Mutating a minibinder against a large polyvalent protein associated domain-containing protein

The starting design was a 77-residue helical minibinder that lay with its third helix across the target, flanked by its first and fourth helices. The target was a large polyvalent protein associated domain-containing protein, possibly just one domain of it. All structures and binding outcomes here came from prediction, and none was measured.

Target sequence: MGRITYNTNEEKKMAYISTDEVKEIRKELKETFPNLKFSVKKDHHSSVNVSIVKGDVDFADIFREENNSVDYAQINPYHTEFYGDKKELFEKIVSIIKTAPAKAVNGQAWYNNSDAQIDYFDTAYYISLSVGRWNKPYERSN

Starting design: VSKSVIYYKYWVRYQSFLSKEYREWGEKLILRLDKEGRSDEFIFRATQVFIQNAMRGIYKSAQEVYNAVLETVKKYN

A model of the two together, with the target as the first chain:
Amino acid sequence: MGRITYNTNEEKKMAYISTDEVKEIRKELKETFPNLKFSVKKDHHSSVNVSIVKGDVDFADIFREENNSVDYAQINPYHTEFYGDKKELFEKIVSIIKTAPAKAVNGQAWYNNSDAQIDYFDTAYYISLSVGRWNKPYERSN
Amino acid sequence: VSKSVIYYKYWVRYQSFLSKEYREWGEKLILRLDKEGRSDEFIFRATQVFIQNAMRGIYKSAQEVYNAVLETVKKYN
């Protein structure tokens, strides 16, 4: 029986996204949606914050008083079916966020093996998606 | 109740988005970790895990997610 060696597998299971991975998300979003402007930022190294900040799409049906403000809404990346005729738009955006990082050097696609029923959280990185930003509402171009 | 500007601003953005059950348990989590003297960064990360799993919508109760986050933070001791 050989010696059991500790390793950093538990430490490496912390959510993380690199600057190069975030760059791939930003690039593909810009290429796919030239009519929209995005803010794509790394946050605490564990998540990517993606916001639609300006564009020619009408998101009034996404905004509502109880959700947020008139011009800002958080989008649930796990349930795009909540968003009516914007379902396909958000599906594509989320798909890009999940897959573009694999194009980076040493990058990987998104995964989530988390299961709270066994006290286990394991995801590649966390996704925050919004229309507008908390302090900077969505700007409709035309 | 003492709360950091960072985790409070982050939590406020999501609380109206979450169900009443998840809002109540998320507030309990934040207050508990704050009373335990955890850092702002730690509370932010724990809250992020809680919110993300609330959004998944696959658990029968918010308490399950609350308990799991607490068990997970014990592993960082």

Along the binder's third helix, F44 rested on target H44, Q48 hydrogen-bonded to target S46 and S47, and Q52 to target Y78, while V49 and N53 lay against target F121. The first helix reached target Q74 and W134, and the fourth covered target A116, D119 and F121. Each candidate was made from the best design so far, called the baseline.

With N53L, predicted binding dropped sharply. Binder N53 had rested against target F121, where leucine would seem a reasonable partner for an aromatic ring, yet the candidate could not be placed reliably on the target. The old contact did not explain this.

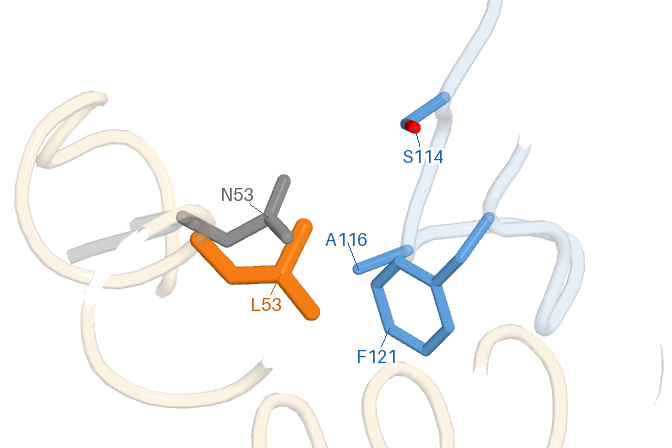
Binder N53L near target S114, A116 and F121, with the old side chain gray, the new one orange and target residues blue. Here and below, any dashes link polar atoms that lie close in one sampled model; only those that persist from model to model count as bonds in the text.

For V65D, predicted affinity fell far below the baseline. Binder V65, in the fourth helix, had only grazed target A116, and with aspartate no dependable complex emerged. Placing a charge at a nonpolar position may have disturbed the binder's own packing.

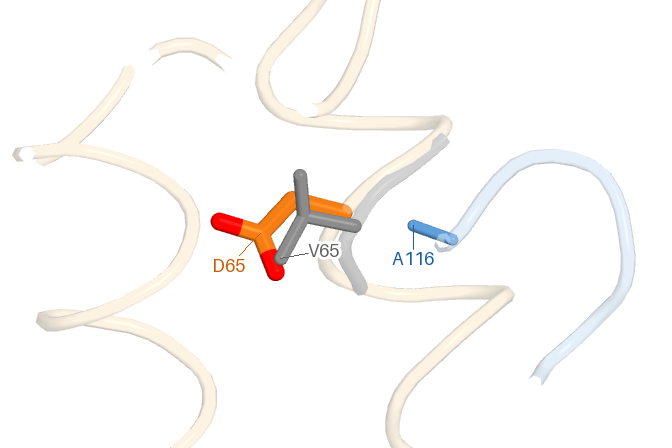
Binder V65D beside target A116.

Against the baseline, R13E+V49A+N53L raised predicted affinity. The binder shifted, and its residue 13 left target W134. The smaller A49 kept target F121 and Y126 and added Y120, which binder L53 also met. Binder F42 gained target M14 and F121, although binder Q48 lost its hydrogen bonds. Since N53L had failed alone, leucine apparently depended on its companions, perhaps on room made by alanine. All three mutations were carried forward.

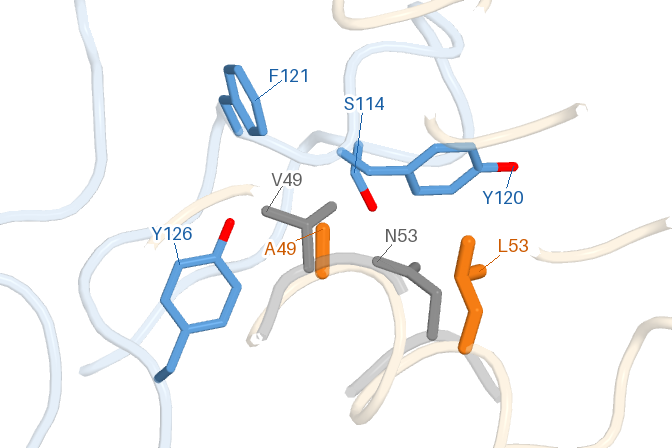
Binder V49A+N53L among target S114, Y120, F121 and Y126.

Under V12Q+L18T+T72Y, modelled binding was much worse, with no trustworthy placement. Binder V12 had leaned on target W134, and binder L18 had no steady partner. Binder T72 had nestled against target D119, Y120 and F121, bonding to the Y120 backbone. Tyrosine may have been too bulky there, though its effect was not isolated.

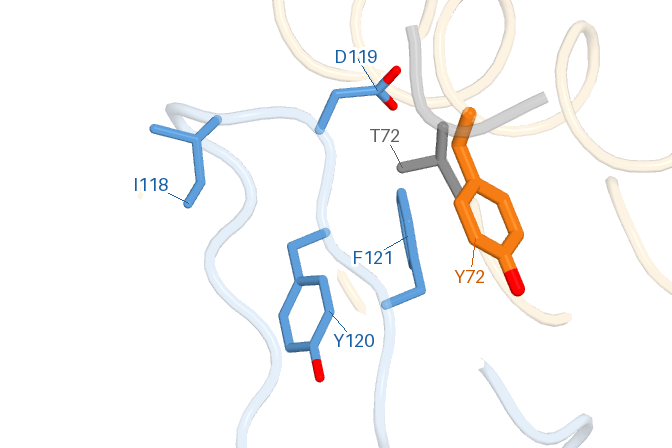
Binder T72Y beside target I118, D119, Y120 and F121.

In the M55F candidate, predicted recognition of the target was far poorer. Binder M55 had fitted against target N76, P77 and Y78, with its backbone hydrogen-bonded to N76. Phenylalanine left the docking uncertain, suggesting that a rigid ring could not follow this loop as a flexible chain did.

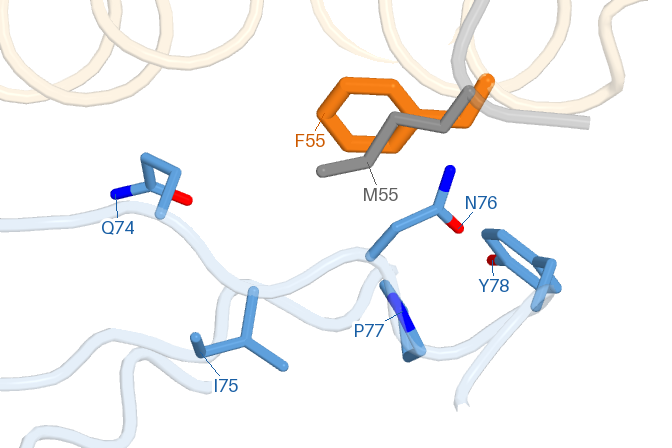
Binder M55F beside target N76, P77 and Y78.

For Q15I+F42I+A68V, the computed call was much worse, and no convincing complex formed. Binder Q15 had only brushed target Q74 and W134, but binder F42 had covered target M14 and F121, and binder A68 had met target Y120. Lost aromatic contact, crowding, or the poor helix propensity of beta-branched residues could each have contributed.

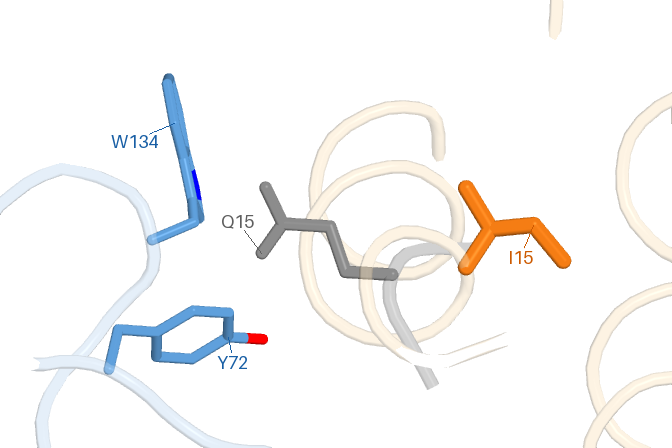
Binder Q15I near target Y72 and W134.

With M55Q, predicted binding held about steady. The binder kept its backbone bond to target N76, and the glutamine still lay against target N76 and Y78, though no longer P77. This site seemed to accept a flexible, unbranched chain whether polar or not. The baseline stayed unchanged.

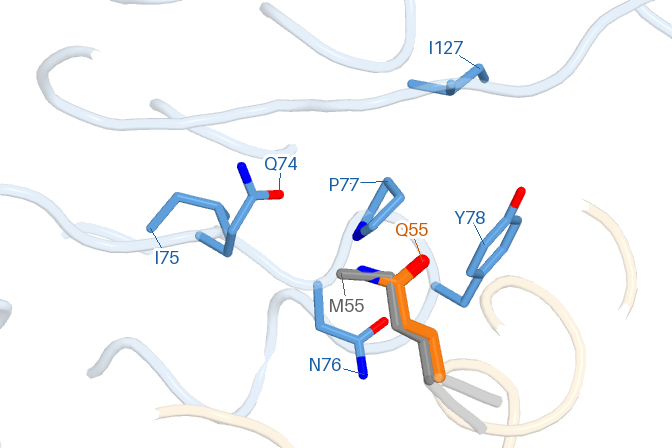
Binder M55Q beside target N76, P77, Y78 and I127.

For E41T+A46T+T72S, expected affinity fell steeply. Binder residue 41 lost its faint touch on target H44 and H45, and binder residue 46 came off target F121. Binder S72 kept only target Y120, without the backbone bond, and binder F42 lost target M14 and F121. Loosening around target F121 plausibly outweighed the hydrogen bonds that binder Q48 regained.

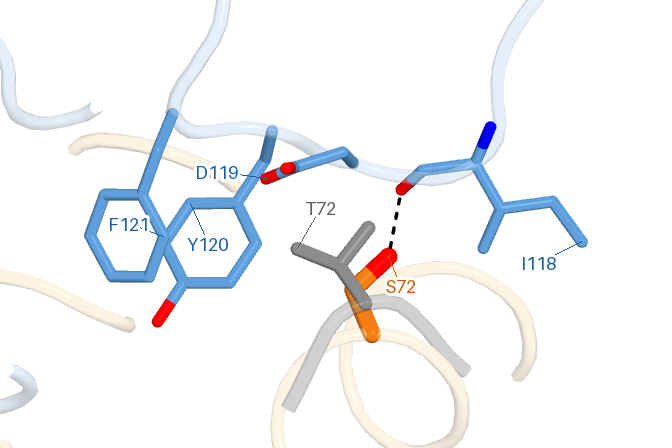
Binder T72S beside target I118, D119, Y120 and F121.

Relative to the baseline, Q48R greatly lowered predicted affinity. The arginine stayed on target Y126 and added hydrogen bonds to target S46 and S47. However, the binder shifted, its F42 leaving target M14 and F121 and its F44 leaving target D43. The new bonds apparently came at the expense of more useful packing.

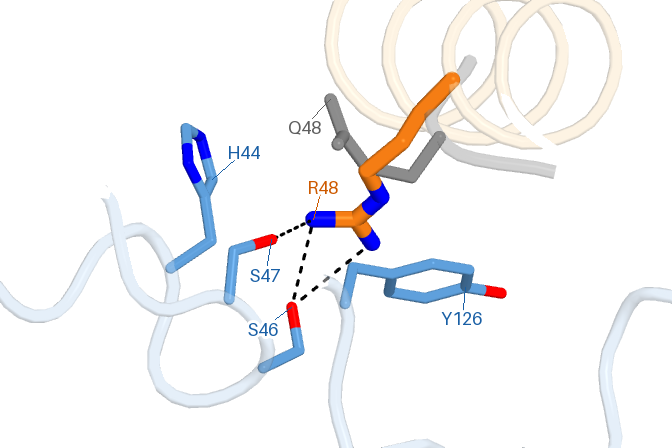
Binder Q48R among target H44, S46, S47 and Y126.

Under Q48M+M55Q+T72S, modelled binding was better. Binder M48 offered target Y126 a nonpolar partner, and binder Q55 held target N76 and Y78. Binder S72 bonded to the backbone of target I118 as well as Y120, while binder E13 reached target W134 and binder K75 met target D119. M55Q had been neutral alone and T72S had appeared in a losing set, so the gain could not be assigned to one mutation. This candidate became the baseline.

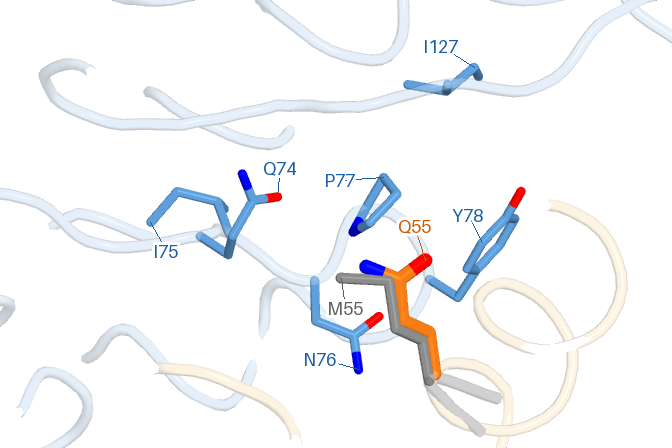
Binder M55Q near target Q74, N76, P77 and Y78.

In the E13L+D40Q+A49W candidate, predicted recognition was much poorer, with no settled position on the target. Binder E13 had contacted target Y72 and W134, and binder D40 had skimmed target H44. Binder A49 had sat close against target Y120 and Y126, where tryptophan probably lacked room, though the other mutations may also have mattered.

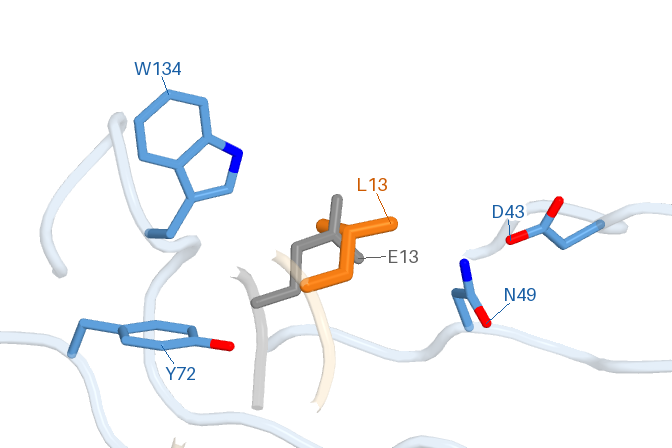
Binder E13L among target D43, N49, Y72 and W134.

For Q52N, the computed call was worse. The binder's asparagine kept the hydrogen bond and packing with target Y78 and also touched target Y126, while binder S16 lost target N67. These contacts did not clearly explain the decline, although an amide one carbon shorter may have bonded with poorer geometry.

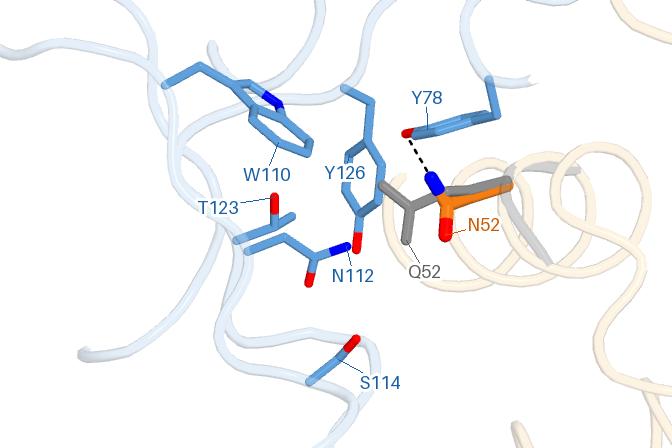
Binder Q52N near target Y78, W110, T123 and Y126.

With Y8F+F44S+I58M, predicted binding dropped heavily, and the docking became unreliable. Binder Y8 had touched target W134, and binder I58 had been only marginally involved. Binder F44 had spread over target D43, H44 and S47, a surface serine could hardly cover, making F44S a likely but unproven cause.

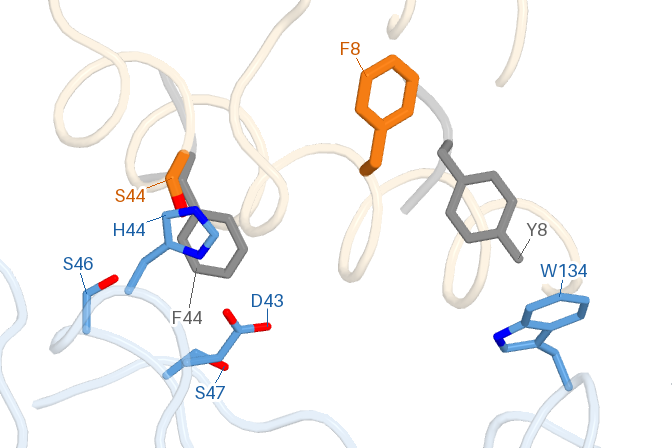
Binder Y8F+F44S with target D43, H44, S47 and W134.

For V73T, predicted affinity fell a long way. Binder V73, in the fourth helix, had pressed against target F121. Threonine has nearly the same shape but swaps a methyl for a hydroxyl, so the absence of a credible complex suggested that this position needed to stay nonpolar.

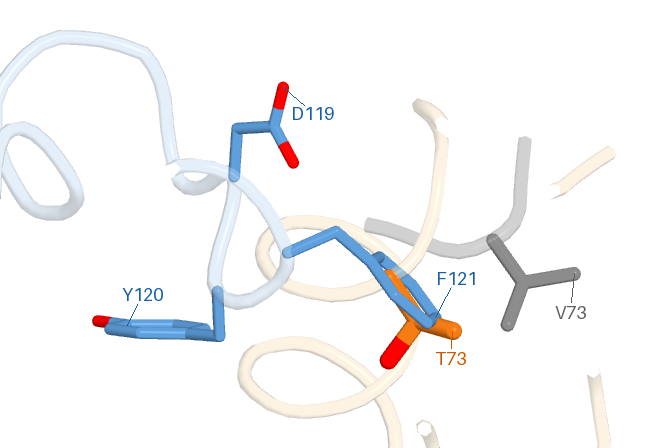
Binder V73T beside target D119, Y120 and F121.

Compared with the baseline, E13R+L53K+Y76F sharply lowered expected affinity and left the binding mode unresolved. The mutations reversed a charge beside target W134 and put lysine where leucine had met target Y120. Binder Y76 had lain among target K12, M14, D119 and F121, and phenylalanine lacked the hydroxyl to keep its bond to D119. Any of these changes could have hurt.

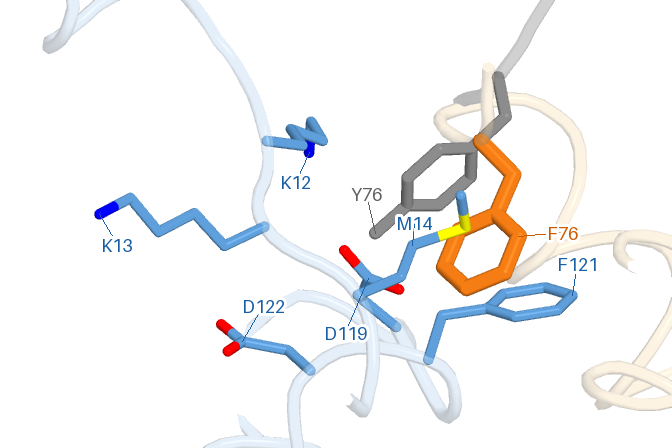
Binder Y76F among target K12, M14, D119 and F121.

Under F44I+Y59K+E71D, modelled binding was far worse. Binder I44 retained target H44 but lost D43 and S47, and binder K59 gave up the tyrosine's hydrogen bond and packing with target Y120. Binder residue 71 had no steady target contact before or after, so the missing rings seemed the likelier explanation.

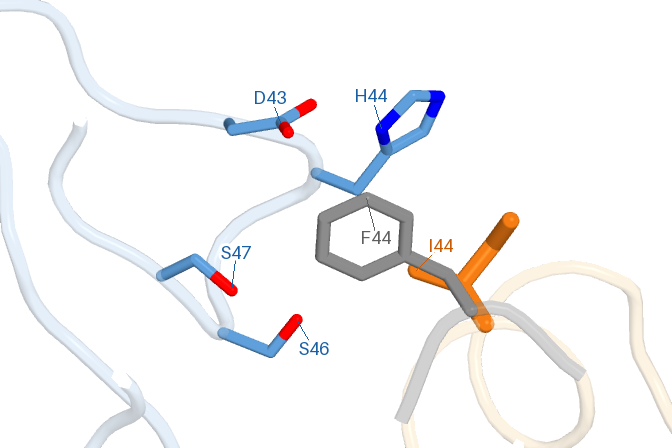
Binder F44I beside target D43, H44, S46 and S47.

In the Y10W candidate, predicted recognition was better. Binder Y10 had made no lasting target contact, whereas the larger tryptophan reached target H44. Its neighbors on the first helix changed partners: binder E13 bonded to target N49 instead of Y72, and binder Y14 left target Q74 and S128 and bonded to D43. Both the ring contact and this rearrangement may have helped, and the mutation was kept.

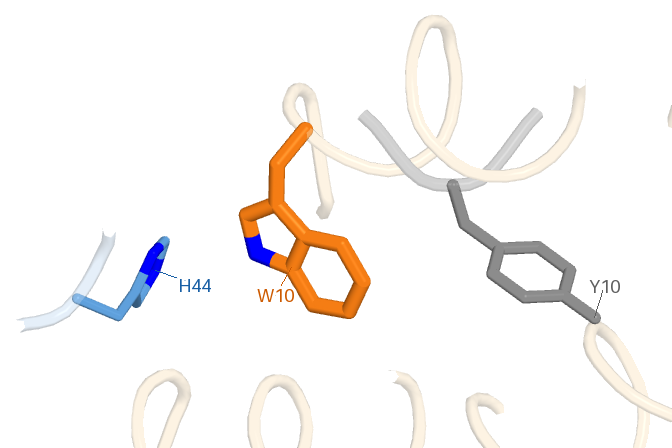
Binder Y10W beside target H44.

For Y14V+F44L+R56L, the computed call was far worse. Binder V14 lost the hydrogen bonds to target D43 and N49, and binder L44 held only target H44. Binder L56 kept target Y78 and H79 but could not form arginine's salt bridge to target D115. The binder shifted and its W10 left target H44, so the damage was possibly shared among several sites.

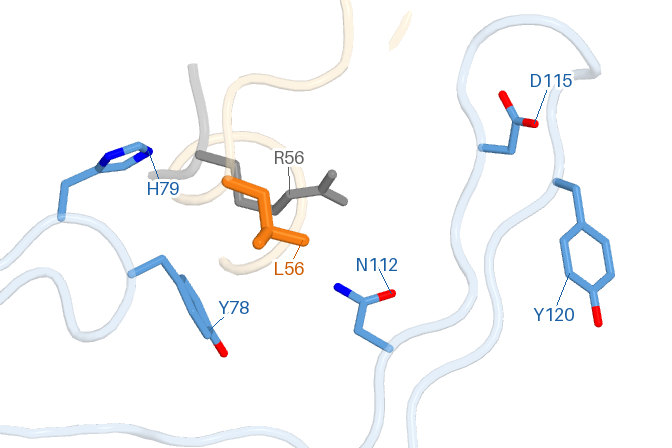
Binder R56L near target Y78, H79, D115 and Y120.

With Q52R+L53N+Y59F, predicted binding dropped steeply, and no reliable arrangement was found. Binder Q52 had hydrogen-bonded to target Y78, where arginine may have been too long. Binder L53 and Y59 had both engaged target Y120, and their replacements removed nonpolar surface and a hydroxyl, respectively. These effects could not be separated.

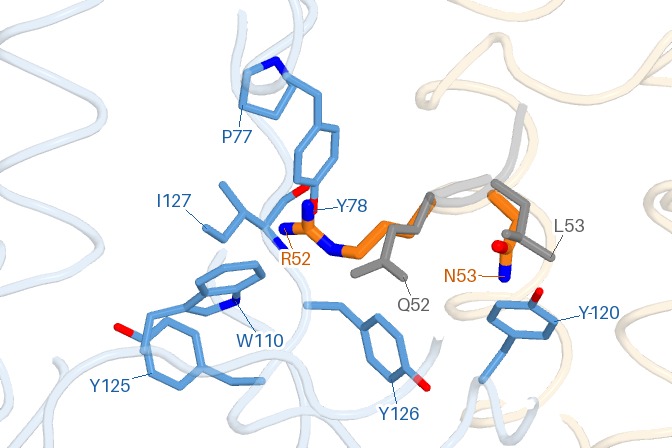
Binder Q52R+L53N among target Y78, W110, Y120 and Y126.

The best design overall was the Y10W candidate, which carried Y10W+R13E+Q48M+V49A+N53L+M55Q+T72S. It was predicted to bind far better than the start, with a confidently modelled interface.

Final design: VSKSVIYYKWWVEYQSFLSKEYREWGEKLILRLDKEGRSDEFIFRATMAFIQLAQRGIYKSAQEVYNAVLESVKKYN

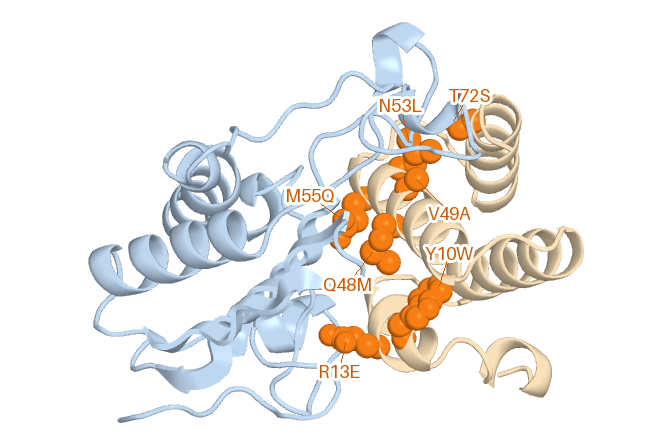
The final complex, with the target pale blue, the binder pale orange and side chains that differ from the start as orange spheres.

The predictions favored close, largely nonpolar cover of target Y120, F121 and Y126. On the binder, that meant phenylalanine at 42, methionine at 48, leucine at 53 and valine at 73, interspersed with alanines at 46, 49 and 68. A small hydroxyl residue at 72 and tyrosines at 59 and 76 added hydrogen bonds to target D119 and Y120. Leucine at 53 was favored only in the company of E13 and A49.

Around target D43 and H44, the predictions favored aromatic binder residues, namely W10, Y14 and F44, with binder E13 nearby pairing with target N49 and R133. Around target Y78, they favored glutamine at binder position 52, a flexible methionine or glutamine at 55, and an arginine at 56 that reached target D115.

Single mutations argued against arginine at binder position 48, a shorter amide at 52, phenylalanine at 55, aspartate at 65 and threonine at 73. With less certainty, because the mutations came in groups, the predictions also disfavored enlarging the binder's small interface residues or removing its aromatic rings. Added hydrogen bonds did not rescue candidates that lost packing around target F121.